The surface we are looking at is a patch of helices and loops on a jawed-vertebrate protein, calcium/calmodulin-dependent 3',5'-cyclic nucleotide phosphodiesterase 1A-like. It mixes charged side chains with aromatic and aliphatic ones, and our binder, a nanobody, covers it with three CDR loops and part of its framework.

Here is the target: MAGLTYPPAALSALKEVDHWSFDVFSFHEATGDHALKFLVYDLLNRYDLINRFRIPVQALVQFVEALESGYSKHRNPYHNLTHAADVTQTAHCLMLHTGLMHWLSELEILAMVFQGYTKNK

And here is the starting nanobody: QVKLEESGGGLVQAGGSLRLSCAASGSESSILRPGWFRQAPGKEREFVADIIIRSDRLYYADSVKGRFTIYRDNYKNTVYLQMNSLKPEDTAVYYCNAAVEMQSQRYWGQGTQVTVSS

Numbering runs sequentially along each chain, without an antibody scheme. Every structure and every conclusion about binding here is computed rather than measured. Each variant is built on the best design so far and compared with it.

## Variant 1: I53D

We begin in CDR2 with I53D, which comes out far behind in the prediction. The binder's Ile53 has no stable contact with the target, yet with aspartate the nanobody cannot be placed reliably. Lost contacts don't explain this; perhaps the new charge disturbs the loop.

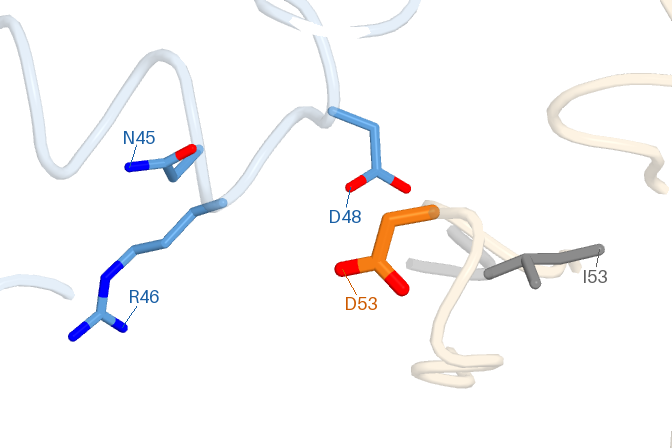
I53D overlaid on the earlier pose, with the old side chain gray, the new one orange, and target Asn45, Arg46 and Asp48 blue. Here and below, any dashes link polar atoms that lie close in one sampled model; the text goes by what most predictions agree on, which may be fewer bonds.

## Variant 2: R54Y and R57W

Together, R54Y and R57W underperform badly in silico. In CDR2, Arg54 rests against the target's Asp48 and Asn51, while Arg57 forms a salt bridge with target Asp18 and lies against the like-charged Arg46. The aromatic pair yields no dependable complex, possibly because positive charge suits those aspartates.

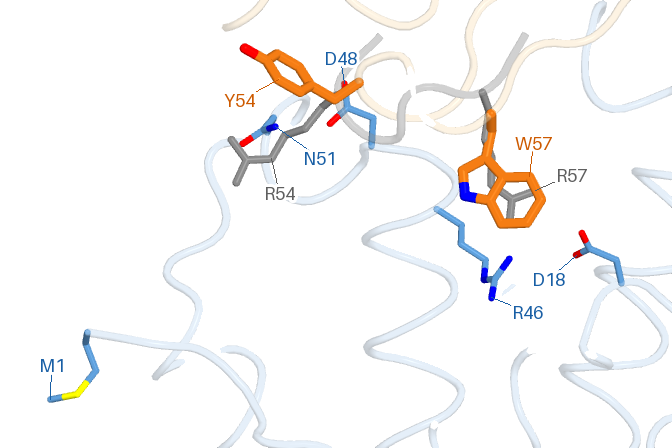
R54Y and R57W, with target Asp18, Arg46, Asp48 and Asn51.

## Variant 3: R54Q and R106L

The calculation strongly disfavors R54Q with R106L. Arg106, in CDR3, lies against target Ser105 and pairs with Glu106, a salt bridge leucine cannot make. The binding mode becomes uncertain, but glutamine also removes a charge beside target Asp48, so we can't blame either mutation alone.

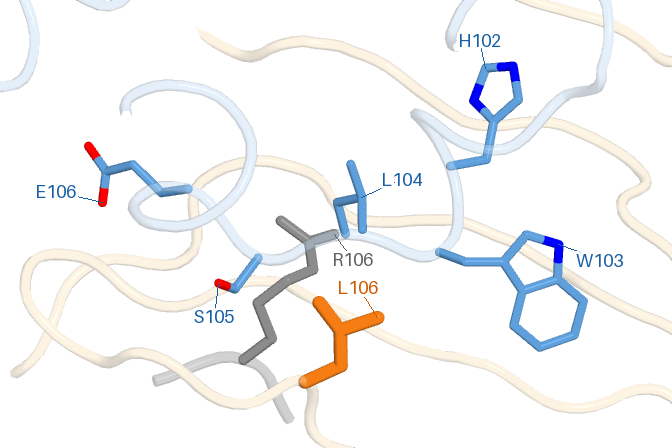
R106L, with target residues His102 through Glu106.

## Variant 4: R57Y and Y59M

Next come R57Y and Y59M, and this CDR2 pair falls far behind in the prediction. The binder's Tyr59 normally sits against target Leu96, Met101 and His102. Flexible methionine may be a poor substitute for that broad ring, though Arg57's charge goes too, and no trustworthy arrangement emerges for us to inspect.

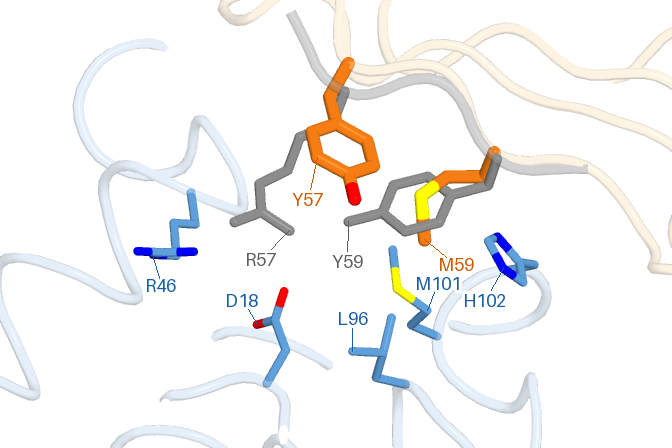
R57Y and Y59M on the earlier pose, with target Asp18, Arg46, Leu96, Met101 and His102.

## Variant 5: R33I

In CDR1, R33I is heavily disfavored by the calculation. The binder's Arg33 hydrogen-bonds to the backbone of target Met101 and Leu104 and forms a salt bridge with Glu106. An isoleucine side chain can do neither, and the nanobody loses its defined placement, which suggests that this arginine is an anchor.

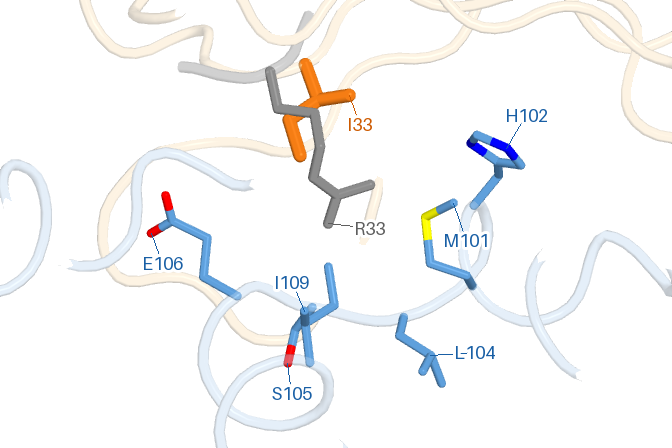
R33I, with target Met101, Leu104 and Glu106.

## Variant 6: E101Y

E101Y, in CDR3, underperforms in silico. The binder's Glu101 makes a salt bridge with the target's Arg54. Tyrosine still reaches that arginine, lying against it and forming a hydrogen bond, but in this setting the neutral contact apparently counts for less than the charge pair.

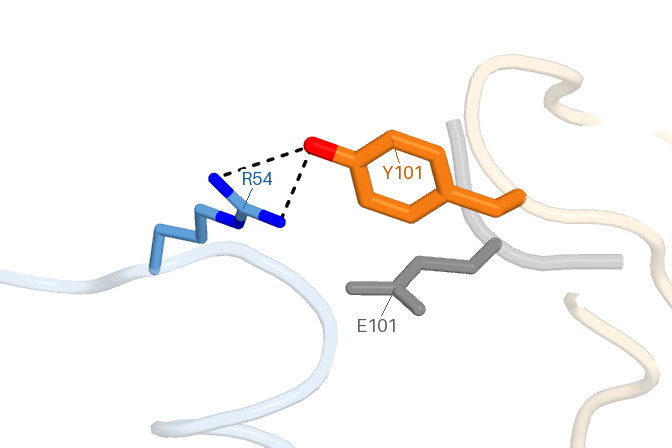
E101Y, with the target's Arg54.

## Variant 7: I52N

With I52N, the design comes out far behind in the prediction. Ile52 of CDR2 nestles against target Tyr47, Asp48 and Met101. Asparagine is similar in size but polar, and gives no convincing complex. The tyrosine and methionine plausibly prefer a hydrophobic neighbour.

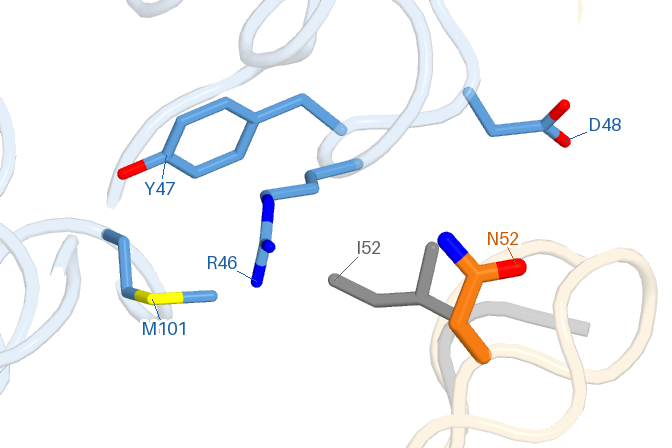
I52N, with target Arg46, Tyr47, Asp48 and Met101.

## Variant 8: R33L and R57N

The combination of R33L and R57N underperforms by a wide margin in silico. These neutral replacements cannot keep the salt bridges to target Glu106 and Asp18, and the docking is unresolved. Losing binder Arg33 might be enough, judging from R33I, but the effects aren't separated here.

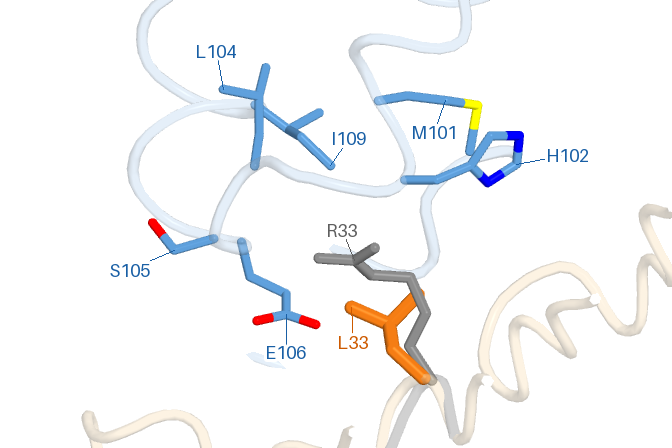
R33L on the earlier pose, with target Met101, Leu104 and Glu106.

## Variant 9: I52V and R106F

Now take I52V with R106F, which the calculation strongly disfavors. Valine trims the side chain that meets target Tyr47 and Met101, and phenylalanine offers no charge to target Glu106. Either could explain why the nanobody has no clear position.

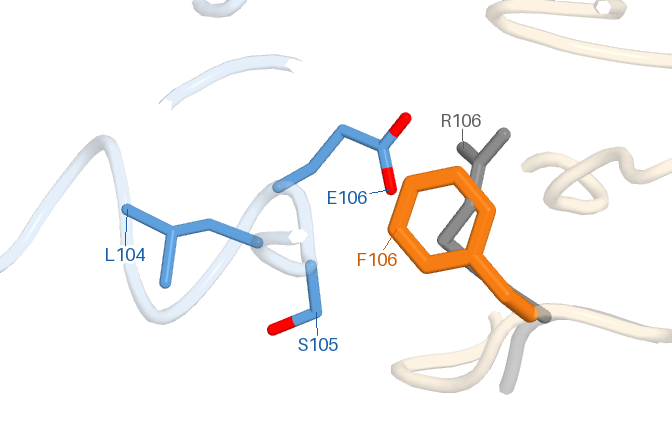
R106F on the earlier pose, with target Leu104, Ser105 and Glu106.

## Variant 10: R33I and R54S

Pairing R33I with R54S leaves the design far behind in the prediction. The arginine bonded to the target's backbone is gone again, and serine has much less reach toward target Asp48 and Asn51. As with R33I alone, we get no reliable complex.

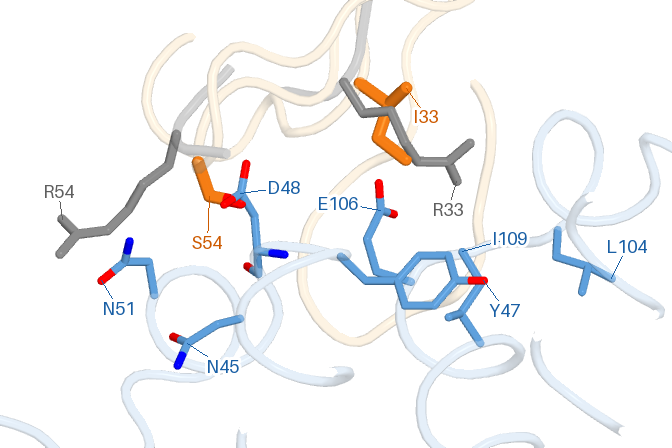
R33I and R54S on the earlier pose, with target Asp48, Asn51, Leu104 and Glu106.

## Variant 11: S55W and R106Q

S55W plus R106Q underperforms severely in silico. Ser55 of CDR2 only grazes target Asn45 and Arg46, where a bulky tryptophan might not fit. Glutamine, meanwhile, gives up the charge pairing with target Glu106. The modelled placement is doubtful, and either mutation could be responsible.

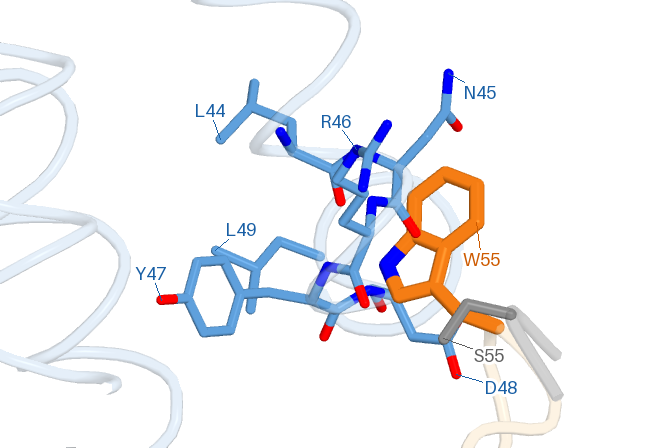
S55W on the earlier pose, with target residues Leu44 through Leu49.

## Variant 12: R57Q and Y59T

R57Q and Y59T are sharply disfavored by the calculation. Glutamine removes the charge facing target Asp18, and threonine is probably too small to span target Leu96, Met101 and His102. Once again, changing these two positions together leaves the binding mode unsettled.

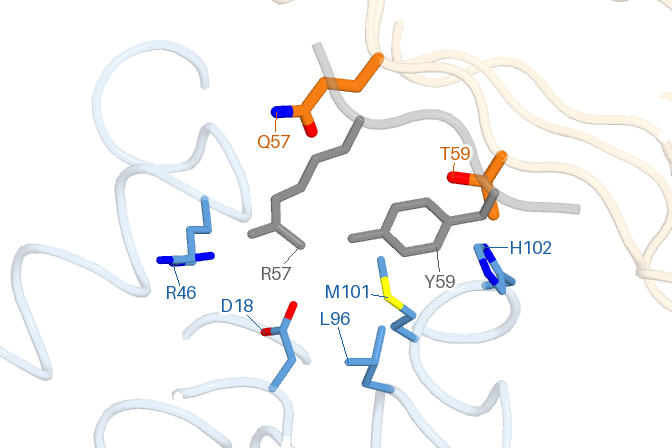
R57Q and Y59T, with target Asp18, Arg46, Leu96, Met101 and His102.

## Variant 13: Q103W

Q103W, in CDR3, comes out ahead in the prediction. The binder's Gln103 has a backbone hydrogen bond with target Arg52; tryptophan instead leans on target Phe53, which binder Met102 now touches too. The added nonpolar contact seems to outweigh the loss of the salt bridge between binder Glu101 and target Arg54. We carry Q103W forward.

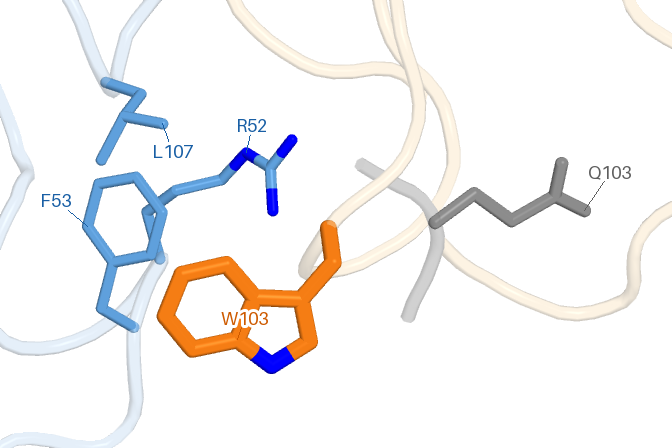
Q103W, with the old binder overlaid on the new pose beside target Arg52, Phe53 and Leu107.

## Variant 14: L32H and M102E

Adding L32H and M102E gives a variant that outperforms the best design so far in silico. In CDR1, histidine lies against target Arg52, as leucine does. In CDR3, Met102 contacts target Phe53 and Arg54 and has a backbone hydrogen bond with Arg52, whereas glutamate merely brushes Arg52.

The contacts don't explain the gain, although a negative charge may suit those nearby arginines. Both mutations are kept, with neither singled out for credit.

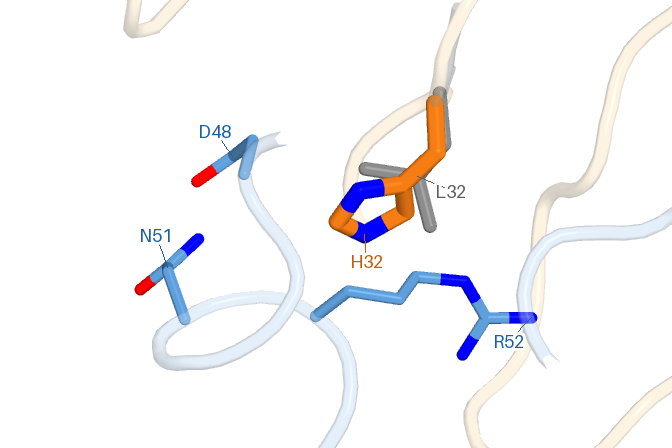
L32H, with target Asp48, Asn51 and Arg52.

## Variant 15: W103Y

W103Y comes out about level in the prediction. The binder's Trp103 by now touches both Phe53 and Leu107 on the target, and tyrosine exchanges those contacts for a backbone hydrogen bond with target Arg52. The two arrangements appear comparable, and tryptophan stays.

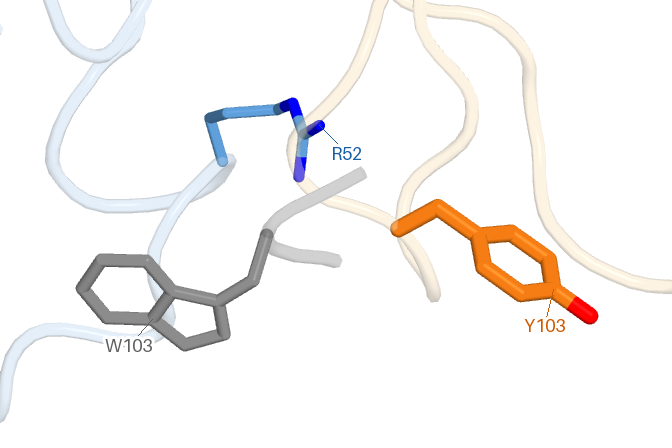
W103Y, with the old binder overlaid on the new pose beside target Arg52.

## Variant 16: R33H

Back in CDR1, the calculation strongly disfavors R33H. Here Arg33 bonds to the backbone of target Met101, His102 and Leu104 while pairing with Glu106. Histidine is polar, but shorter and mostly neutral, and no credible complex results. Alongside R33I, this suggests the position needs arginine's reach and charge.

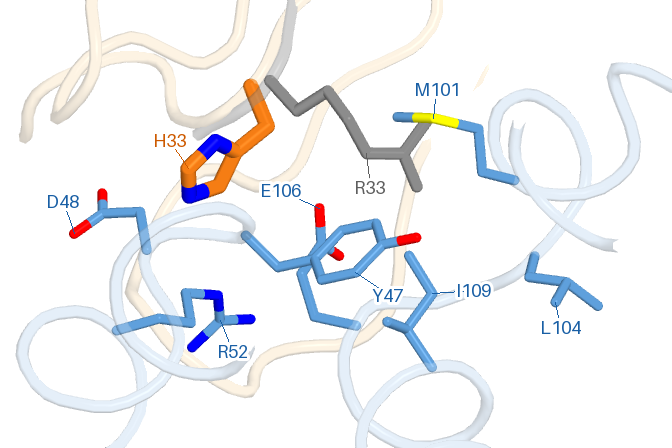
R33H on the earlier pose, with target Met101, Leu104 and Glu106.

## Variant 17: R57G and E102L

R57G with E102L underperforms greatly in silico. Binder Arg57, no longer paired with target Asp18, still lies along target Arg46, and glycine loses that contact. Binder Ser55 also lets go of Arg46, and binder Arg54 of target Asn51.

There are gains: the new Leu102 meets target Arg54 and makes a backbone hydrogen bond with Arg52, and framework Trp108 touches target Trp103. A loosened CDR2 may outweigh them, though neither mutation is tested alone.

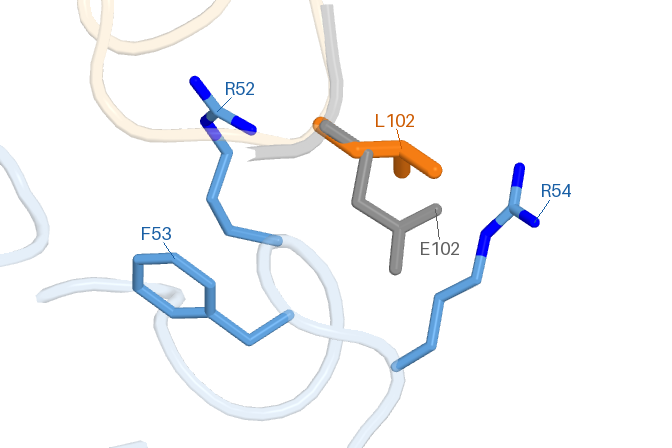
E102L, with target Arg52, Phe53 and Arg54.

## The resulting design

The best design overall is variant 14, carrying L32H, M102E and Q103W. It comes out far ahead of the start in the prediction, with a confidently modelled interface.

Its sequence is: QVKLEESGGGLVQAGGSLRLSCAASGSESSIHRPGWFRQAPGKEREFVADIIIRSDRLYYADSVKGRFTIYRDNYKNTVYLQMNSLKPEDTAVYYCNAAVEEWSQRYWGQGTQVTVSS

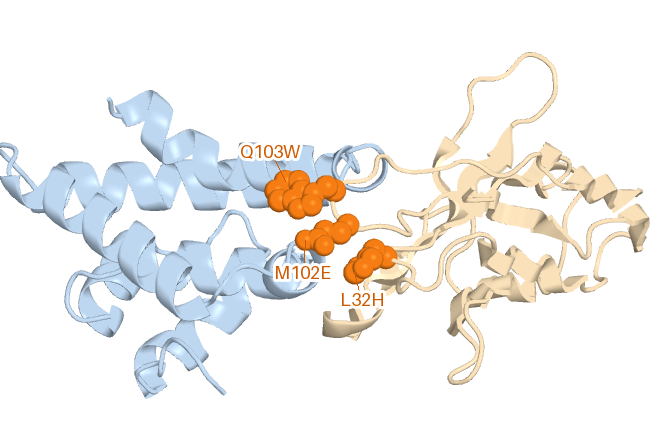
The whole final complex, with the target pale blue, the binder pale orange, and side chains that differ from the start as orange spheres.

So what does this target want? The predictions favor arginine at binder position 33, reaching the target's backbone and Glu106, and hydrophobic isoleucine at 52, against target Tyr47. At binder position 103 they favor an aromatic residue: tryptophan against target Phe53 and Leu107, or tyrosine about equally. Binder His32 and Glu102 are favored as a pair near target Arg52.

They also support keeping the binder's Arg54, Arg57 and Arg106 and the ring of Tyr59, though that evidence comes only from double mutations. Binder Phe37, Arg45, Phe47 and Asp50 cover the target's His102 and Trp103 in the model, but remain untested.

What the predictions advise against is replacing the interface arginines with neutral side chains, putting asparagine at binder position 52, or putting aspartate at 53, even though the isoleucine there makes no lasting contact with the target.